# Reshaping a minibinder against a STAS domain protein

Our target was a STAS domain-containing protein from an unclassified Picosynechococcus: MDINQQAVILRPNYTLVAPNLDGFWRSLHRAINDELSQEILVDLQQVEFIDSAAAVVLSQGTKLAEAHGKRLGCCGINSQVRMVLELTQMEQFVRIFENEAEFFTQTSQLFAA

Our starting design was a 69-residue minibinder: NNSSSEEREEYAVRALVSVIETAIEELVSKKGGITREEALKEIEKQFEKVLPKRVLDKAVKRAKEILRQ

Folding the sequences together gives this model.
């Protein structure tokens, strides 16, 4: 059985560090609190660099989405972003997908089962 | 040309205060019997492993001030 779900995709086109971090967090928090969204994808393919504060923001956003019964994932990360997530040990909290298609294919597979 | 580092730090602190406030409410909601002050201590302990001490200390201090209101 298919469930109609709405998804929010955030596509920051800037380096995810201060001063951009506050605006990004507010957008993410708003997406998580949106009553109609059940899935949130953060597409990081245009993000060349993150810092440890950004890694914390991503991990806390993931925890918050899960607390609201929602699925949050990230995709399109480069090697620098992956290394920061690994060094901060945030990769265990942030769900990483290769791309947008992979994120939504897993949703489709889960509900088709 | 070199005064923007304080501005960048302030943006980071502001974002982290907002994240900390959200994490406090989530933790209090999930753990019965924990105060907001206790939740903040747990969050600080978690974040001190990954965030620069100066930035975290400023964010925690500001979060404590907000809790007192």
């Amino acid at each position: 059985m298919d469930i109609n779900q709405q998804a929010v995709i955030l596509r920051p086109n800037y380096t995810l560090v201060a001063p951009n971090l506050d605006g990004f967090w507010r957008s993410l928090h708003r997406a998580i609190n949106d009553e109609l969204s059940q899935e949130i994808l953060v597409d990081l393919q245009q993000v060349e660099f993150i810092d440890s504060a950004a890694a914390v923001v991503l991990s806390q956003g993931t925890k918050l989405a899960e607390a609201h019964g929602k699925r949050l994932g990230c995709c399109g990360i480069n090697s620098q972003v992956r290394m920061v997530l690994e060094l901060t040990q945030m990769e265990q909290f942030v769900r990483i997908f290769e791309n947008e298609a992979e994120f939504f294919t897993q949703t489709s597979q889960l509900f088709a089962a | 040309n070199n005064s923007s580092s304080e501005e960048r730090e302030e943006y980071a602190v502001r974002a982290l205060v907002s994240v900390i406030e959200t994490a406090i409410e989530e933790l209090v909601s999930k753990k019965g019997g924990i105060t907001r002050e206790e939740a903040l201590k747990e969050i600080e302990k978690q974040f001190e492993k990954v965030l620069p001490k100066r930035v975290l200390d400023k964010a925690v201090k500001r979060a404590k001030e907000i809790l007192r209101q």

The binder's first helix lay across the target from loop residue P19, past L21, D22 and W25, to L64 and A67. Its second helix and the following loop covered S52, A53, V56 and Q60. All the complexes were modeled, so every outcome here is a prediction rather than a measurement.

Each mutant was built on the current lead, at first the starting design, and compared with it. Swaps always refer to the binder.

## The face of the two helices

When T22I/L51M was modeled, the complex was greatly destabilized. T22 had rested on the target's W25 and L64, and L51 on its S52, A53 and V56. The mutant had no reliable placement, so we could not tell which swap mattered.

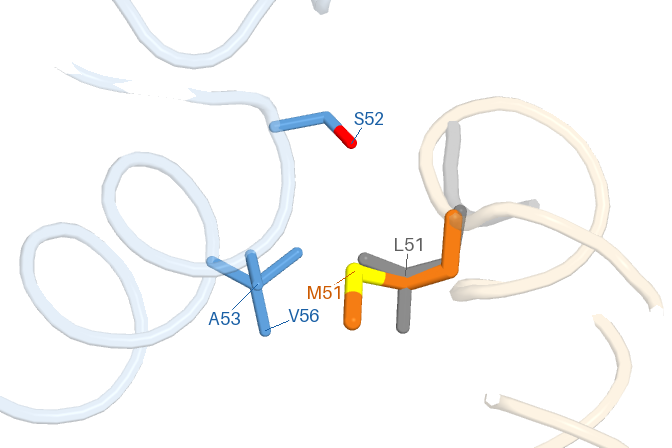
L51M near the target's S52, A53 and V56, overlaid on the earlier pose, with the old side chain gray, the new one orange and target residues blue. Here and below, any dashes link polar atoms that lie close in one sampled model; some don't hold up in repeat predictions, and the text doesn't count them.

With R14F/L16V, the target was predicted to be held more weakly. R14 had lain against the target's D22, and L16 against A53. The new binding mode was uncertain, but phenylalanine is a poor partner for a carboxylate, and valine has less reach than leucine.

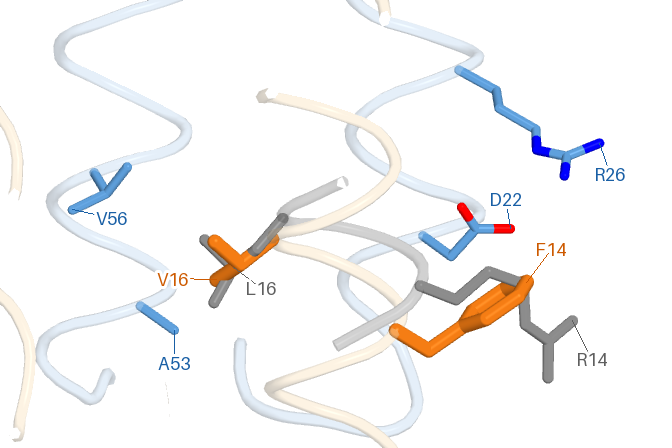
R14F and L16V with the target's D22, R26, A53 and V56.

For A23H/E26H, the computed verdict was a loss. A23 had only grazed the target's Q60, while E26 leaned on A67. Two rings may have been awkward here, though no dependable pose emerged to show it.

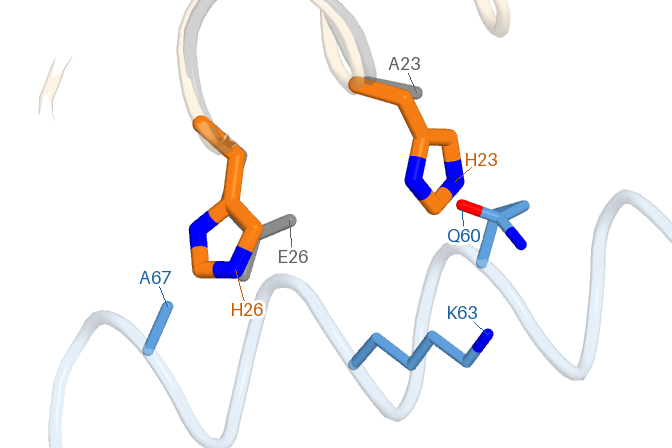
A23H and E26H, overlaid on the earlier pose, near the target's Q60, K63 and A67.

T22K/E26Y sharply weakened predicted binding and left the binder's position unresolved. Where threonine had met the target's W25 and L64, lysine would bring a charge onto a largely nonpolar patch. Tyrosine also added bulk beside A67.

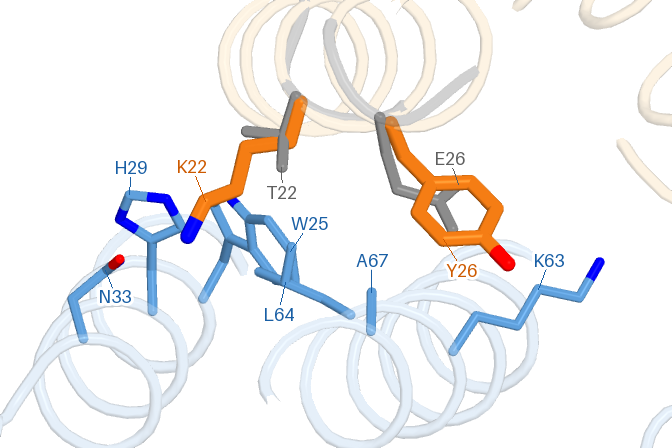
T22K and E26Y, overlaid on the earlier pose, with target residues including W25, L64 and A67.

Bearing K30E/F47S, the binder was expected to bind far less strongly, and it found no convincing pose. K30 had touched the target's A67, and F47 had covered V56 and Q60. Serine could hardly replace that ring, although the charge reversal may also have contributed.

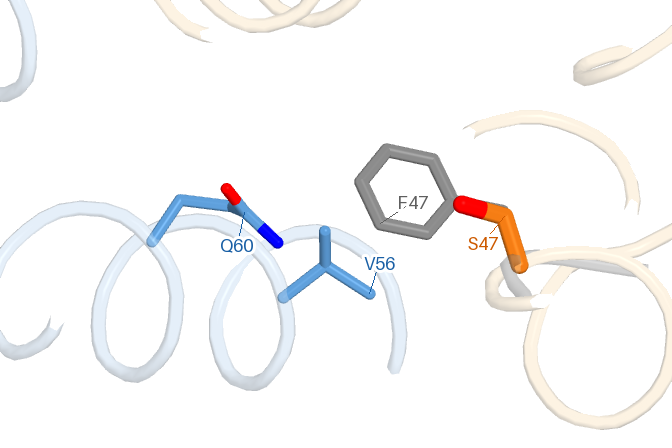
F47S with the target's V56 and Q60.

Modeled binding after A15Y/F47Q was much weaker, again without a trustworthy pose. A15 had sat against the target's L21 and D22, probably with little room for tyrosine, and glutamine took away the aromatic cover over V56.

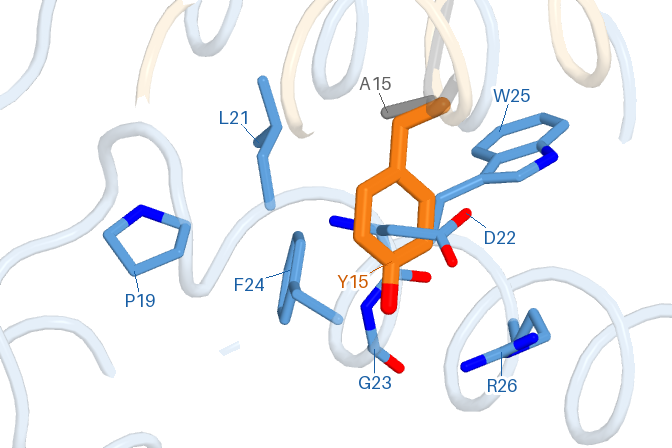
A15Y, overlaid on the earlier pose, among target residues including L21, D22 and W25.

When L16I/T22V was modeled, the complex was stabilized, and this mutant became the current lead. I16 kept the target's A53 and added V56. V22 kept W25 and L64 and added H29. Nearby, the binder's V50 traded contact with M90 for V56. Valine is threonine's shape with a methyl in place of the hydroxyl, which plausibly suited this patch, but either swap could have supplied the gain.

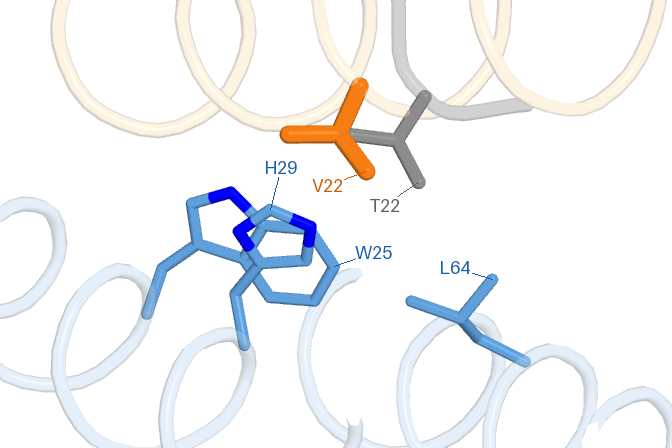
T22V with the target's W25, H29 and L64.

With V19W/K30M, the predicted hold on the target was far weaker. V19 had nestled against the target's W25 and Q60, whereas K30 by then only skimmed A67. Crowding by tryptophan seemed the likelier cause, though the mutant could not be placed with confidence.

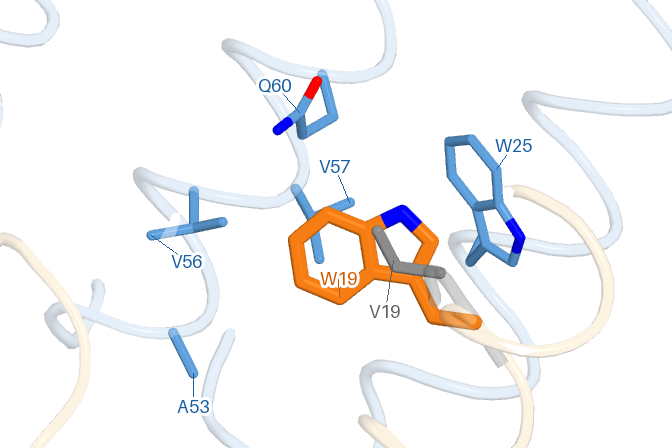
V19W with the target's W25, A53, V56, V57 and Q60.

## The target's P19 loop and the binder's ends of helix 1

For R8Y/Y11A, the computed verdict was a gain, and we carried both swaps forward. In the current lead, R8 had contacted the target's A18. Y8 spread over V17, A18 and P19 and hydrogen-bonded to D51. Y11 had touched P19, while the smaller A11 met both A18 and P19. The pair effectively moved a tyrosine back one helical turn, perhaps letting the helix settle closer to the loop.

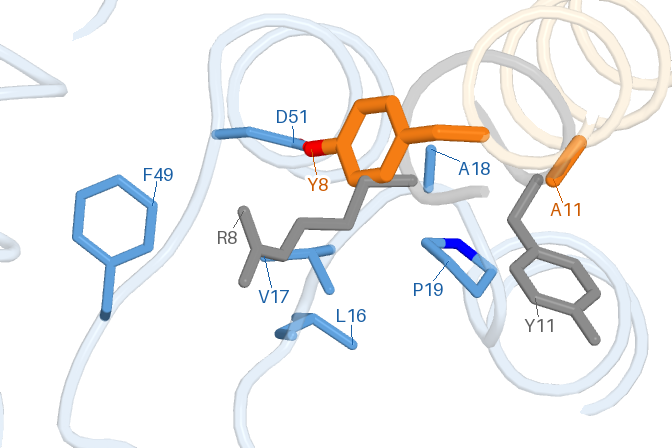
R8Y and Y11A with target residues including V17, A18, P19 and D51.

S3L/K30Q strengthened predicted binding and gave us the next lead. Neither old residue had a persistent contact by this point. L3, in the binder's N-terminal loop, now lay on the target's P19, while Q30 just brushed A67. Leucine against the proline ring was the more obvious explanation, although the swaps were not separated.

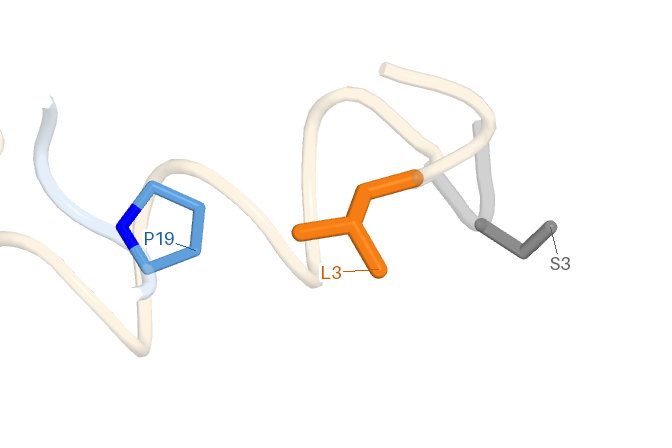
S3L beside the target's P19, with the earlier binder overlaid on the new pose.

## The surface around the target's W25 and Q60

Bearing V19L/V22I, the binder was expected to bind much less strongly. L19 kept the target's W25 and Q60 and even reached V57. However, I22 lost the L64 contact that valine had made, and the binder's I16 came off V56. Slightly larger side chains may have propped the helix away from the surface.

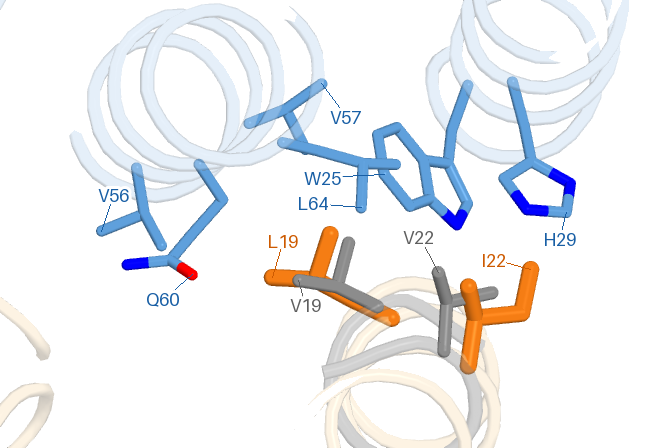
V19L and V22I with the target's W25, H29, V56, V57, Q60 and L64.

Modeled binding after R14K/A23T was about the same, so the current lead stayed. Before and after, position 14 only grazed the target's D22, and position 23 its Q60. These marginal positions apparently tolerated modest changes.

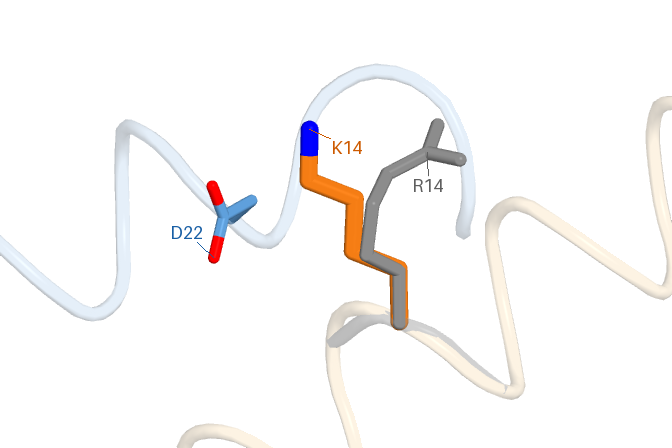
R14K beside the target's D22.

When R14A/F47D was modeled, the complex was strongly destabilized. A14 gave up arginine's light touch on the target's D22, and the binder's S18 lost a hydrogen bond it had been making to that residue. D47 hydrogen-bonded to Q60 but no longer covered V56. That polar bond was probably poor compensation for phenylalanine's broad nonpolar surface.

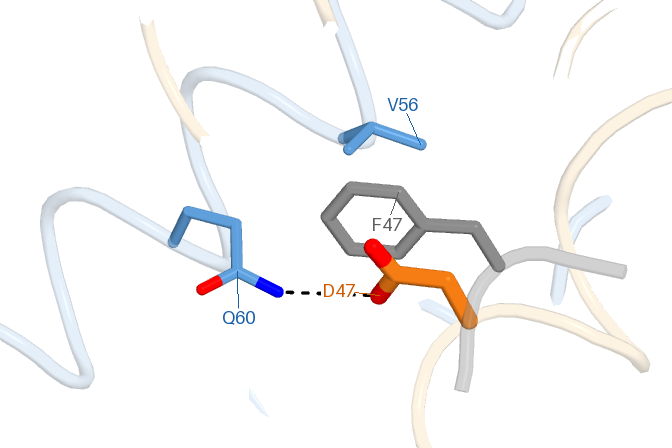
F47D with the target's V56 and Q60.

## Along the length of helix 1

With A11M/E26L, the target was predicted to be held more weakly. M11 touched the target's A18 and P19, as alanine had. In the current lead, E26 lay on L64 and A67 and hydrogen-bonded to H68, and leucine kept only the packing. A new bond from the binder's Q46 to the target's K63 apparently did not make up the difference.

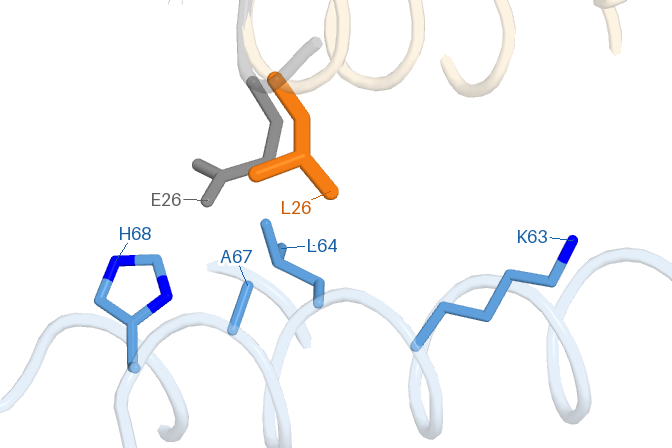
E26L with the target's K63, L64, A67 and H68.

For Y8W/V22Q, the computed verdict was a heavy loss. W8 touched the target's V17 and P19 but, lacking tyrosine's hydroxyl, lost the bond to D51, along with the A18 contact. Q22 stayed on W25 and hydrogen-bonded to H29, but left L64. The binder's Q46 again bonded to K63, while its S18 let go of D22. New polar contacts seemed unable to replace the original fit.

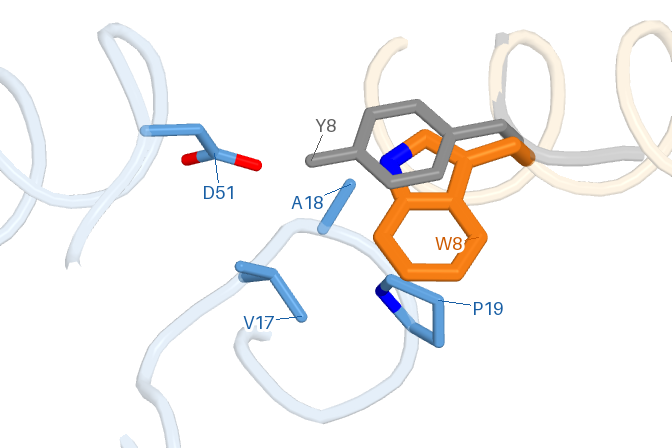
Y8W with the target's V17, A18, P19 and D51.

A12R/L51E greatly weakened predicted binding, and no credible pose remained. A12 had lightly touched the target's A18, and L51 had covered A53 and V56. Arginine may have lacked room, and glutamate would put a charge against nonpolar side chains.

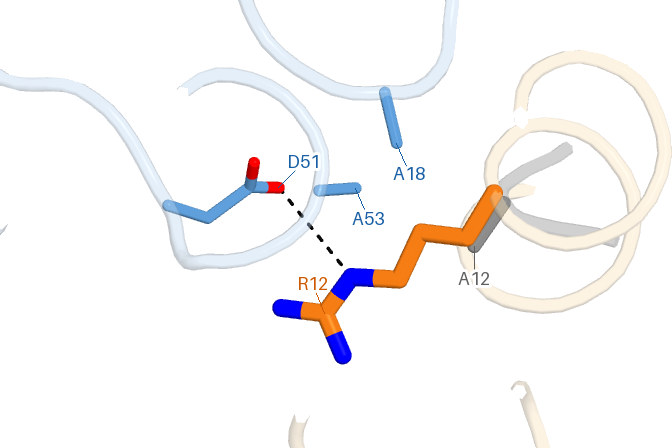
A12R with the target's A18, D51 and A53.

Bearing A15S/E26A, the binder was expected to bind far less strongly, and its placement was uncertain. Serine added a hydroxyl where A15 had met the target's nonpolar L21. Alanine at 26 could neither bond to H68 nor offer glutamate's reach toward L64 and A67. Either change might have been costly.

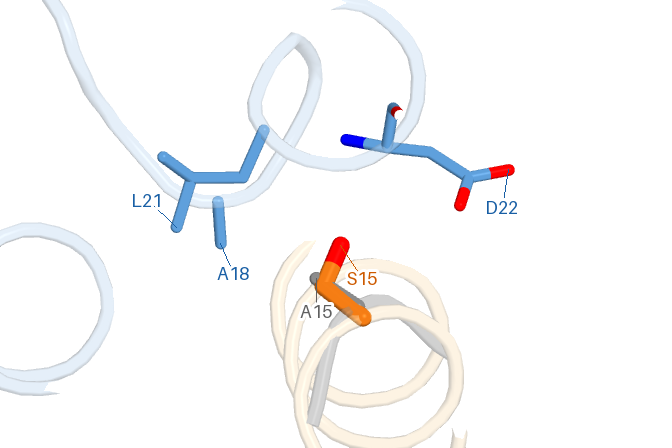
A15S with the target's A18, L21 and D22.

Modeled binding after A15K/V19L was much weaker, with no settled pose. Both swaps enlarged close-fitting residues, A15 against the target's L21 and V19 against W25 and Q60, so crowding was a reasonable guess.

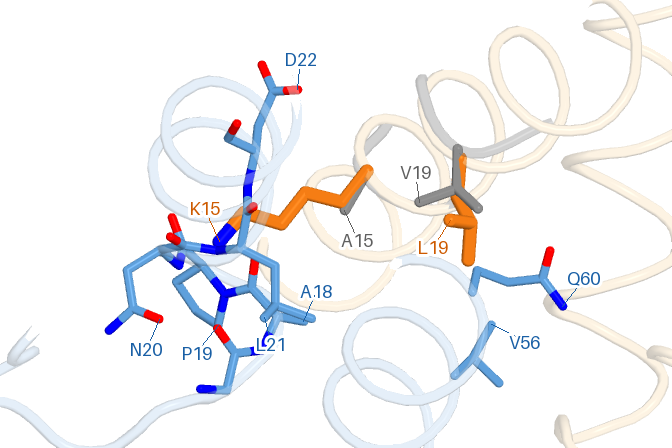
A15K and V19L, overlaid on the earlier pose, with target residues including L21, D22, V56 and Q60.

When A11E/E26D was modeled, the complex was destabilized. E11 retained the target's A18 and P19 but brought a charge beside them. D26, one methylene shorter than glutamate, kept L64 and lost both A67 and the bond to H68. This suggested that the same charge was not enough without the length.

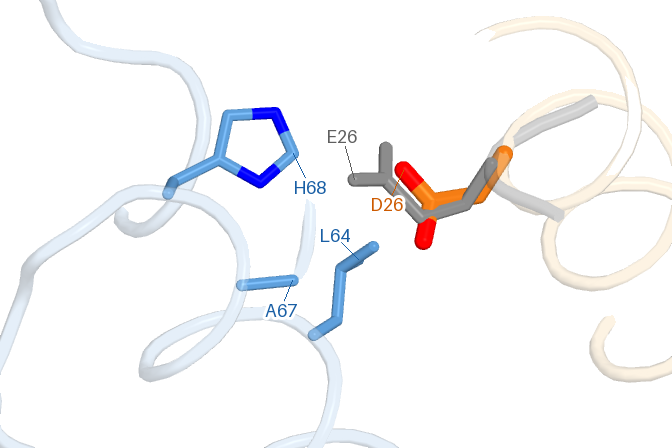
E26D with the target's L64, A67 and H68.

## What this target asks of a binder

The best design carried S3L/R8Y/Y11A/L16I/T22V/K30Q. It was predicted to bind far better than the start, with a confidently modeled interface: NNLSSEEYEEAAVRAIVSVIEVAIEELVSQKGGITREEALKEIEKQFEKVLPKRVLDKAVKRAKEILRQ

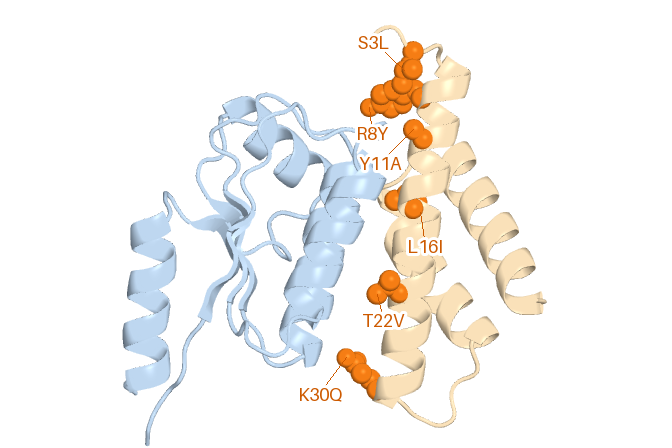
The final complex, with the target pale blue, the binder pale orange and the side chains that differ from the start as orange spheres.

Because the swaps came in pairs, preferences at single positions remain inferences. At the target's A18 and P19, the predictions favor nonpolar cover from the binder's L3, a small A11, and a Y8 whose hydroxyl reaches the target's D51.

Along the first helix, they favor compact nonpolar side chains: A15 on the target's L21, I16 on A53 and V56, V19 on W25 and Q60, and V22 among W25, H29 and L64. The binder's S18 supplies a hydrogen bond to D22, and its E26 has the length and chemistry to bond to H68. Its F47, V50 and L51 complete a hydrophobic cover over the target's V56.

The predictions argue against larger or more polar residues at binder positions 15, 19 and 22, against polar replacements for F47 or L51, and against shortening E26 or removing its carboxylate. Overall, they favor close nonpolar fit, with hydrogen bonds that do not come at its expense.